The surface covered by this nanobody was a largely helical patch on a methylated-DNA--[protein]-cysteine S-methyltransferase, a DNA repair protein from Candidatus Altarchaeota. It offered positively charged side chains next to small and medium-sized nonpolar ones. All structures and binding effects described here were computed, not measured.

Target sequence: MALESDLARYYNGRVVDFSGYELDLTYSTGFQKMVWRVVRKIPYGKTLTYREVAEALGMPKAARAVGNALNENPTPILIPCHRVVGSRDIGGFRGGSALKKRLLKLEGVL

Starting nanobody: QVQLVESGGGLVQVGGSLRLSCVVSGSASILLILGWYRQAPGKRREMVADIFLAGATIYAGSVKGRFTISRDNAKKTSYLQMNNVKPEDTGVYYCRLEEGDDYWGQGTQVTVSS

A model of the two together, with the target as the first chain:
């Protein structure tokens, strides 16, 4: 199934597993790559907090650095940074909080 | 160079148990995410379980409650304890290491017979 078709299915509310698509991360730092590996494991309709991602990295004090890495996400949806939220709110998002809320609603989280 | 070697595959009766092991050797690595995947004939490879460096785990719905992934960081080893196995668990089981790069083992056959 081509990526464009899977994206169309996703935006129509279907559960799509994007983990099979390889990403060209040539220009990404080692830390960014590790953050994205963790984040790509967050299932459709589930979330982790920034602190939980940092803990999964073995770097429990790195939540702010996790947030910075997620703001540099080159391929939203394929790296589902919208699934990473704050402990008290949904947190920030490169495309703005309204888009993040829409994606979370699409997945049945909100 | 990083190498992943699976062991413990074989024949197991429906309802039985089997334990798979995967040893990671090679360059110094933090072993961020150790995983087990499986592929049945004619099907695509699917995730079975992942375990993070800090111990958090993820399971496929079809194995939750029956399979347990664990890791021994000192031995650079992940384990998949397969309990109450079903015919649909038959396939080649691959271990995976994900960190900056992505590494796979060569696979070990698990066959569930009635």
């Amino acid at each position: 199934m081509a990526l464009e078709s899977d994206l169309a299915r996703y935006y129509n509310g279907r559960v799509v597993d994007f983990s099979g698509y390889e990403l060209d991360l040539t220009y990404s730092t080692g830390f960014q790559k590790m953050v994205w590996r963790v984040v790509r494991k967050i299932p459709y309709g589930k979330t982790l907090t920034y602190r939980e991602v940092a803990e999964a990295l073995g770097m429990p004090k790195a939540a702010r650095a996790v947030g910075n890495a997620l703001n540099e996400n080159p391929t939203p949806i394929l790296i589902p940074c919208h699934r990473v939220v704050g402990s008290r709110d949904i947190g920030g998002f490169r495309g703005g909080s309204a888009l993040k809320k829409r994606l979370l609603k699409l997945e049945g989280v909100l | 160079q990083v190498q992943l070697v699976e062991s413990g595959g074989g024949l197991v009766q429906v309802g039985g148990s089997l334990r798979l092991s995967c040893v990671v050797s090679g360059s110094a690595s933090i072993l961020l995410i150790l995983g087990w995947y499986r592929q049945a004939p004619g099907k695509r490879r699917e995730m079975v379980a992942d375990i993070f460096l800090a111990g958090a785990t993820i399971y496929a719905g079809s194995v939750k409650g029956r399979f347990t992934i664990s890791r021994d960081n000192a031995k650079k080893t992940s384990y998949l304890q397969m309990n109450n196995v079903k015919p649909e668990d038959t396939g080649v089981y691959y271990c995976r290491l994900e960190e900056g790069d992505d590494y796979w083992g060569q696979g070990t056959q698990v066959t569930v017979s009635s």

Residues are numbered sequentially along each chain, not by an antibody scheme. At the start, the binder's Tyr37, Asp50 and Glu98 made polar contacts with target Lys41, while Glu98 and Asp102 formed salt bridges with target Arg37. Binder Leu32, Ile33 and Phe52 lay against the nonpolar side chains nearby. Every mutation was made in the binder, on the best design so far, called the template.

The first variant combined Ile30Leu, Phe52Val and Glu99Val. Phe52 in CDR2 had rested on target Val38, Lys41 and Ala56, while Ile30 in CDR1 grazed target Met34, and Glu99 in CDR3 grazed Met34 and Arg37. The predicted interface was far worse than the template's, and no reliable pose emerged. Removing the ring was a plausible cause, though the mutations could not be separated.

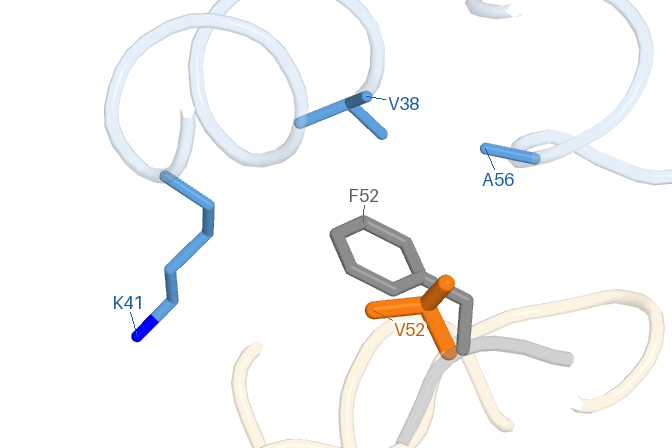
Phe52Val superposed on the template pose by target Val38, Lys41 and Ala56, with the old side chain gray, the new one orange and target residues blue. Each close-up shows one of several predicted models, with close polar atoms joined by dashes; the text goes by what most predictions agree on, which may be fewer bonds.

Ile33Tyr, Asp50Gln and Arg96Gln came next. Ile33 had packed against target Arg37, Val38 and Lys41, Asp50 had paired with Lys41, and Arg96 had sat near both positive charges. As modelled, the set severely impaired binding and left the pose uncertain. Added bulk at 33, the loss of an acid at 50 or the change at 96 could each have contributed.

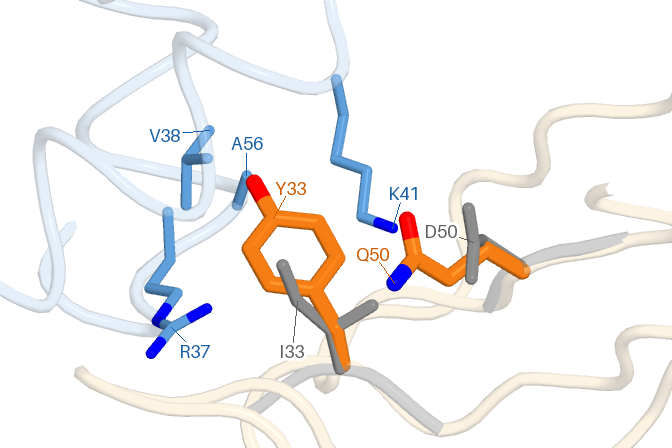
Ile33Tyr and Asp50Gln superposed on the template pose, with target Arg37, Val38, Lys41 and Ala56.

Arg96Glu reversed the charge of that CDR3 arginine beside target Arg37 and Lys41. Introduced alone, it produced a large predicted loss in binding, with no dependable placement of the binder. Simple charge matching would have suggested the opposite. Arg96 may have supported the loop or balanced the binder's nearby acids, but its target contacts did not explain the result.

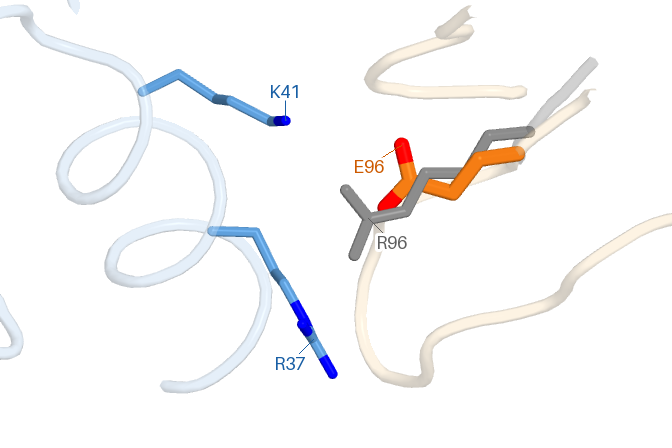
Arg96Glu with target Arg37 and Lys41.

Ala56Arg lengthened a CDR2 residue that had no steady contact with the target. Next to the template, this variant was predicted to bind better. The arginine just reached target Leu48 and Glu52, although binder Ile33 lost its packing on target Val38. A long, positive side chain near an acid probably helped. Arg56 was carried forward.

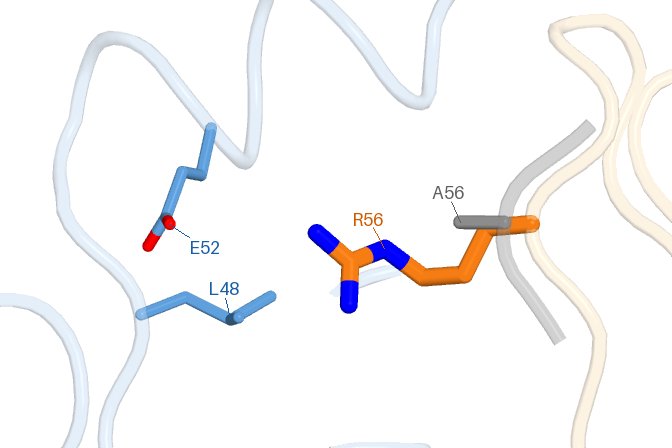
Ala56Arg with target Leu48 and Glu52.

Phe52His put a smaller, polar ring on target Val38, Lys41 and Ala56. The computed result was a large loss relative to the template. The binder adopted a different pose, with His52 against target Glu52 and hydrogen-bonded to the backbone of target Thr47. Histidine apparently made a poor substitute on the original nonpolar surface.

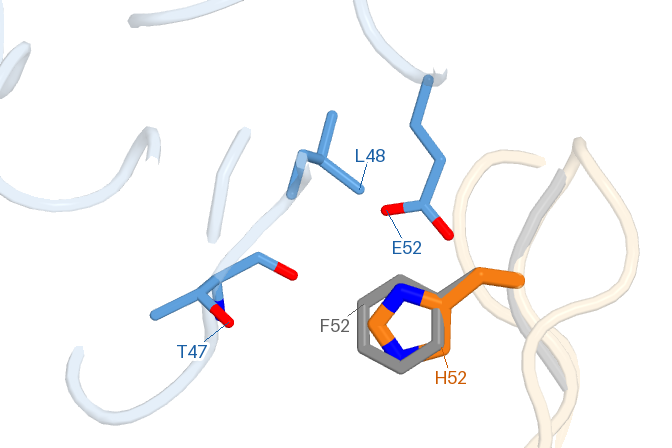
Phe52His with target Thr47, Leu48 and Glu52, the template superposed on the variant's pose.

Ala54Gly removed a CDR2 methyl group that had brushed target Glu55 and Ala56. The modelled interface improved on the template's. Gly54 formed a backbone-to-backbone hydrogen bond with target Ala56, binder Leu53 settled on target Leu57 and Gly58, and binder Ile33 regained target Val38. Glycine's small size and conformational freedom likely let the loop lie closer, and it joined the template.

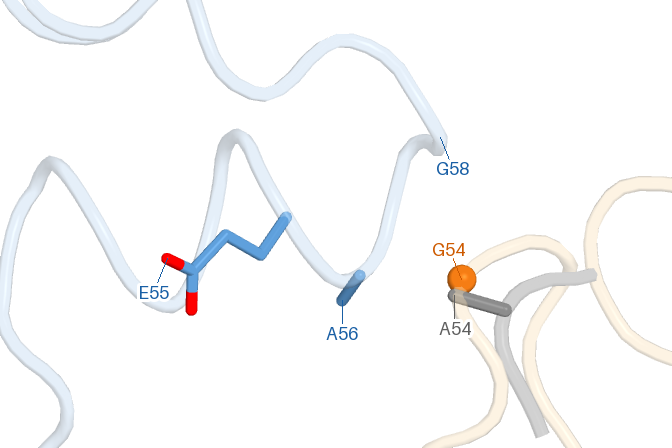
Ala54Gly with target Glu55, Ala56 and Gly58.

Glu99Lys altered a CDR3 residue whose backbone by then hydrogen-bonded to target Arg37. In the model, it weakened binding. The bond disappeared, and the lysine only skimmed target Met34. A positive charge may have been unwelcome so near the arginine.

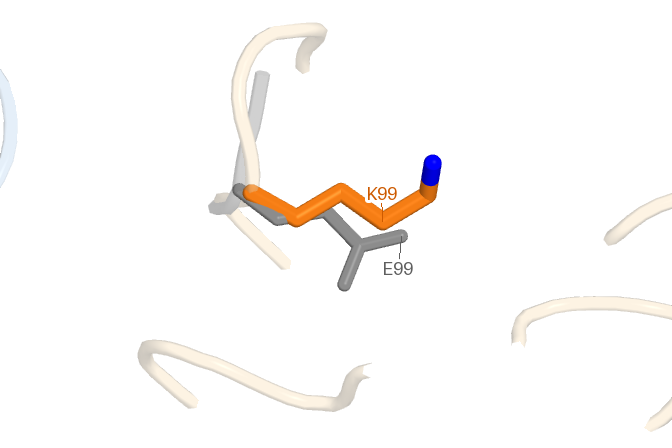
Glu99Lys, with no target residue close enough to be drawn.

Phe52Tyr added a hydroxyl to the ring lying on target Val38, Lys41 and Ala56. It brought a large drop in predicted binding. Tyrosine touched the same residues, but binder Ile33 lost target Val38. That modest change did not fully explain the size of the effect, though the site seemed intolerant of extra bulk or polarity.

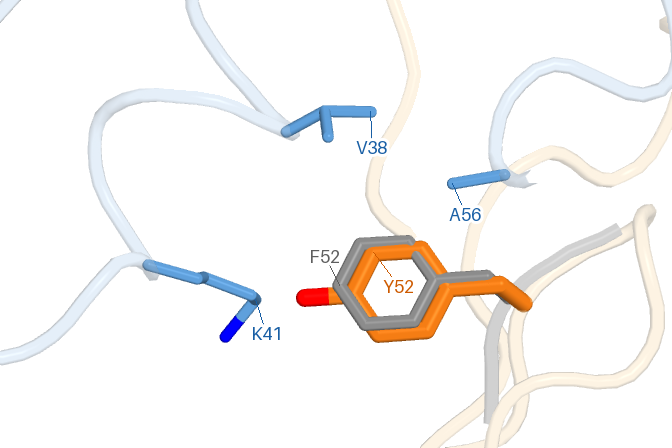
Phe52Tyr with target Val38, Lys41 and Ala56.

Ile30Lys, Phe52Val and Glu99Ile were made together. The old residues had provided, respectively, packing on target Met34, the aromatic contact and a backbone bond to target Arg37. This variant was expected to bind far worse than the template. In an altered pose, Val52 lay on target Leu48 and Glu52, Lys30 grazed target Glu55, Ala56 and Gly58, and Ile99 grazed target Lys41. The shift resembled that with His52, suggesting without proving that the phenylalanine held the binder in place.

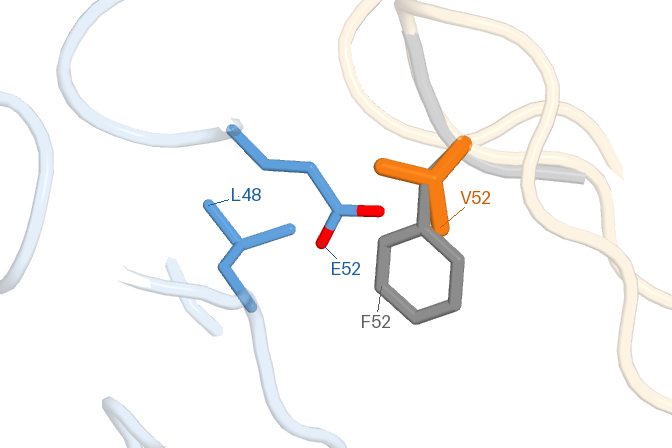
Phe52Val with target Leu48 and Glu52, the template superposed on the variant's pose.

Ile58Arg placed a charge on a CDR2 residue that had packed against target Lys41. Predicted binding fell below the template's. The pose changed, leaving Arg58 near another positive residue, target Lys46. Trading a nonpolar contact for repulsion was the likely cost.

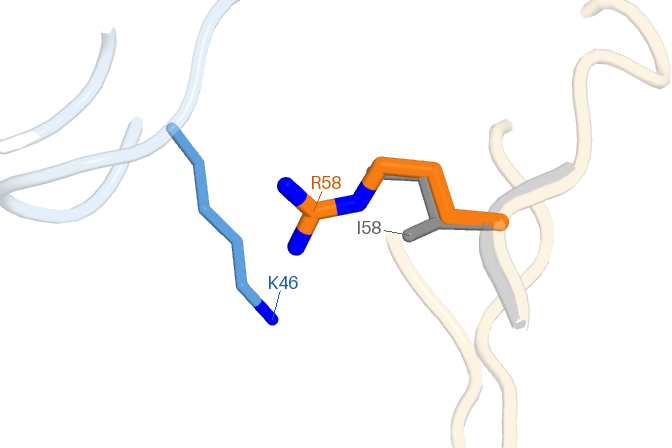
Ile58Arg with target Lys46, the template superposed on the variant's pose.

Another variant carried Ile30Leu, Gly54Asp and Glu98Lys. Ile30 had touched target Met34, Gly54 had bonded to target Ala56, and Glu98 had bridged target Arg37 and Lys41. The computed interface was much poorer, and no pose could be trusted. Reversing the charge at 98 and crowding position 54 were both credible causes, but neither was isolated.

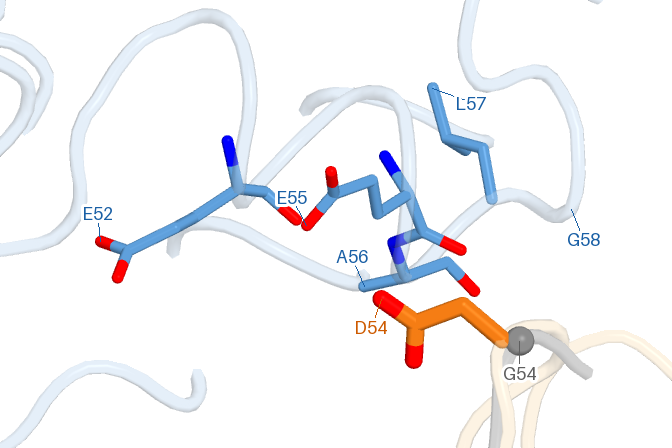
Gly54Asp superposed on the template pose, with target Glu52, Glu55, Ala56, Leu57 and Gly58.

Ala28Pro, Ile58Leu and Gly100Leu spanned all three CDRs. Ala28 had made no steady contact, Ile58 had packed on target Lys41, and the backbone of Gly100 had bonded to target Arg37. Together they appeared to enhance modelled binding. Pro28 stayed clear of the target and Leu58 kept Lys41, while Leu100 exchanged the hydrogen bond for packing on target Gly30 and Lys33. That added coverage may have helped, but the credit belonged to the set, and all three were kept.

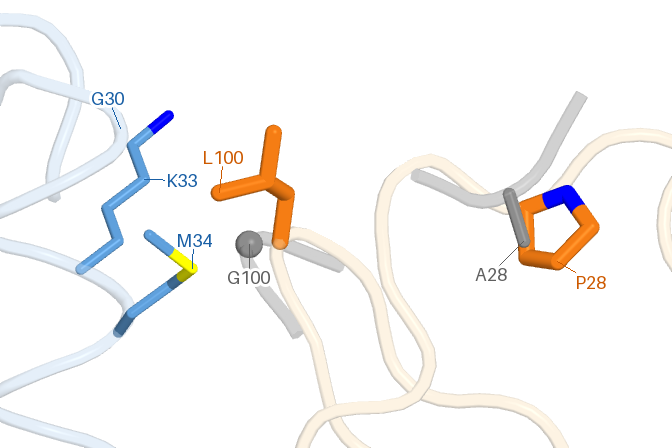
Gly100Leu and Ala28Pro, with target Gly30, Lys33 and Met34.

Ile30Val shortened the side chain resting on target Met34. It produced essentially no net change in predicted binding, and the template stood. Valine barely reached the methionine, suggesting that this contact contributed little.

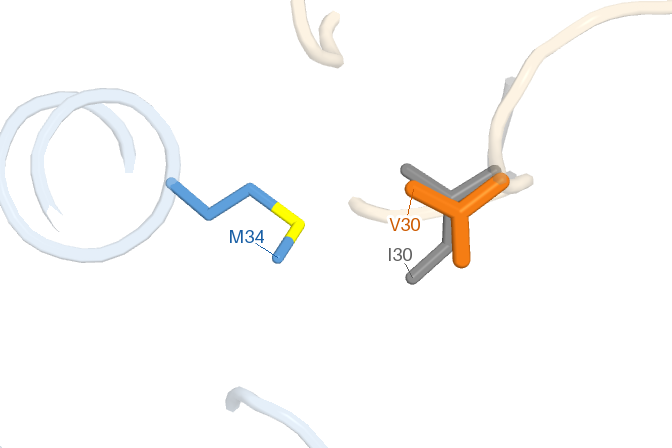
Ile30Val with target Met34.

Leu34Met changed a CDR1 residue with no lasting target contact. Variant and template were predicted to bind about equally well. Methionine made no steady contact either, which probably explained the indifference, and Leu34 was retained.

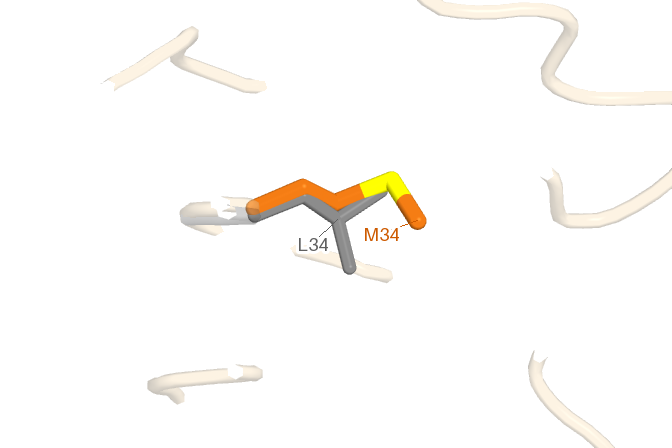
Leu34Met, with no target residue close enough to be drawn.

Leu32Ile, Glu99Asp and Leu100Ser followed. Leu32 had covered target Met34, Val38 and Leu57, Glu99 had bonded through its backbone to target Arg37, and Leu100 had covered target Gly30 and Lys33. The result was a predicted loss against the template. Asp99 kept the bond, but Ile32 lost Val38, Ser100 lost Gly30, and binder Ile30 stopped packing on Met34. Thinner nonpolar packing was the likely reason, though no single mutation could be blamed.

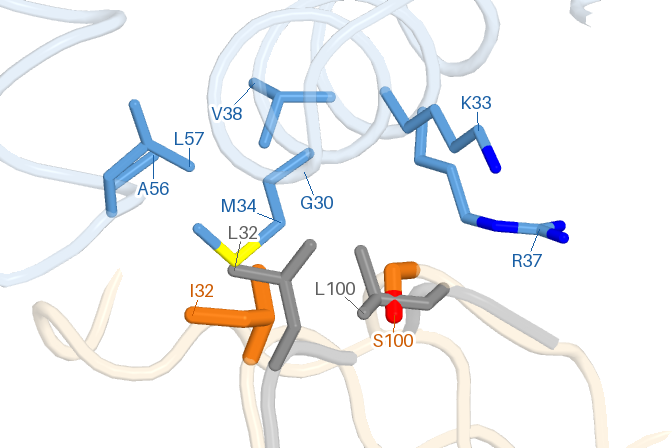
Leu32Ile and Leu100Ser with target Gly30, Lys33, Met34, Arg37, Val38, Ala56 and Leu57.

Gly54Ala restored the methyl group where the binder's backbone bonded to target Ala56. The predicted interface was worse than the template's. The bond vanished, alanine merely brushed target Glu55 and Ala56, and binder Leu53 lost target Leu57. This mirrored the earlier change and supported the idea that close approach depended on glycine.

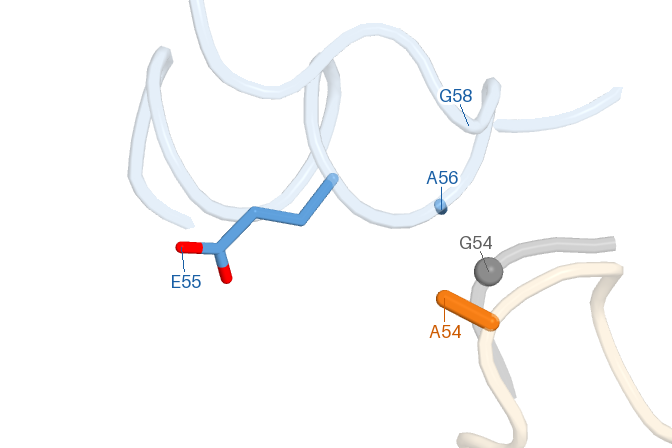
Gly54Ala with target Glu55, Ala56 and Gly58.

Ile30Val, Leu58Met and Glu99Ser altered the residues contacting target Met34, Lys41 and Arg37, respectively. As modelled, the combination strengthened binding, and it became the template. Val30 only grazed Met34, Met58 still packed on Lys41, and Ser99 preserved the backbone bond to Arg37. Since Ile30Val alone had been neutral, the gain probably involved 58 or 99, although the contacts offered no clear explanation.

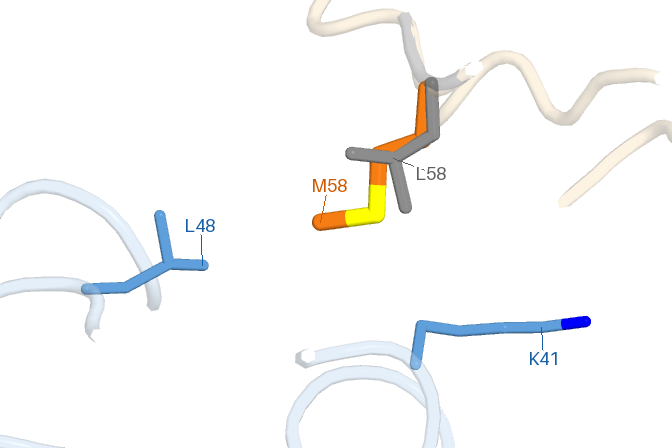
Leu58Met with target Lys41 and Leu48.

Phe52Ile, Gly54Arg and Ser99Thr replaced the ring on target Val38, Lys41 and Ala56, along with the residues bonding to target Ala56 and Arg37. They produced a large computed loss, and no convincing pose remained. This fitted the sensitivity of positions 52 and 54 to single mutations, though the share of each change was unknown.

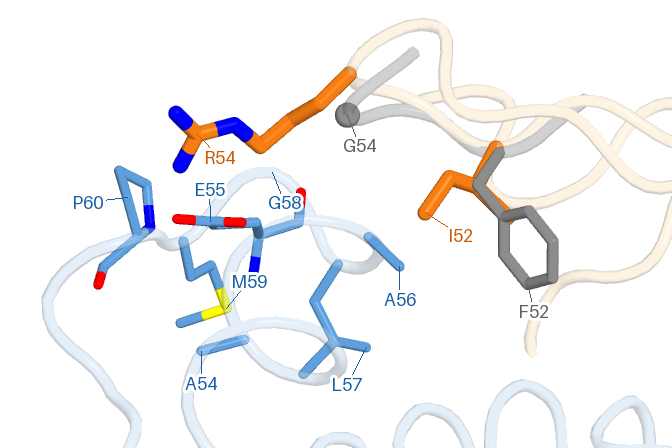
Phe52Ile and Gly54Arg superposed on the template pose, with target Ala54 through Pro60.

The best design overall differed from the start by Ala28Pro, Ile30Val, Ala54Gly, Ala56Arg, Ile58Met, Glu99Ser and Gly100Leu. It was predicted to bind far better than the starting nanobody, with a confidently modelled interface. In that model, binder Arg56 packed on target Leu48 and formed a salt bridge with target Glu52, while Leu100 rested on target Gly30.

Final sequence: QVQLVESGGGLVQVGGSLRLSCVVSGSPSVLLILGWYRQAPGKRREMVADIFLGGRTMYAGSVKGRFTISRDNAKKTSYLQMNNVKPEDTGVYYCRLESLDDYWGQGTQVTVSS

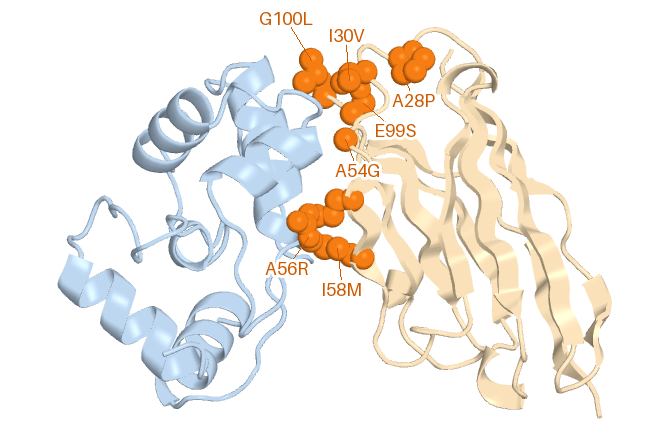
The final complex, with the target pale blue, the binder pale orange and side chains that differ from the start shown as orange spheres.

The predictions favored a binder that met target Arg37 and Lys41 with acids and surrounded them with nonpolar packing. In the final model, binder Asp50 and Glu98 supplied the salt bridges, Tyr37 hydrogen-bonded to Lys41, and Leu32 and Ile33 covered the adjoining helical surface, although none of these was tested alone. The clearest preferences were in CDR2: phenylalanine at 52 over target Val38, Lys41 and Ala56, glycine at 54 for the backbone bond, and arginine at 56 facing target Glu52. A nonpolar side chain suited 58, and leucine at 100 and serine at 99 were supported only as parts of combinations. Valine at 30 and methionine at 34 made little difference.

The changes the predictions argued against were replacing Phe52, even with another aromatic ring, giving position 54 a side chain, and putting a positive charge at 58 or 99. They also favored keeping Arg96 despite the like charges near it, since both variants that removed it lost a reliable pose.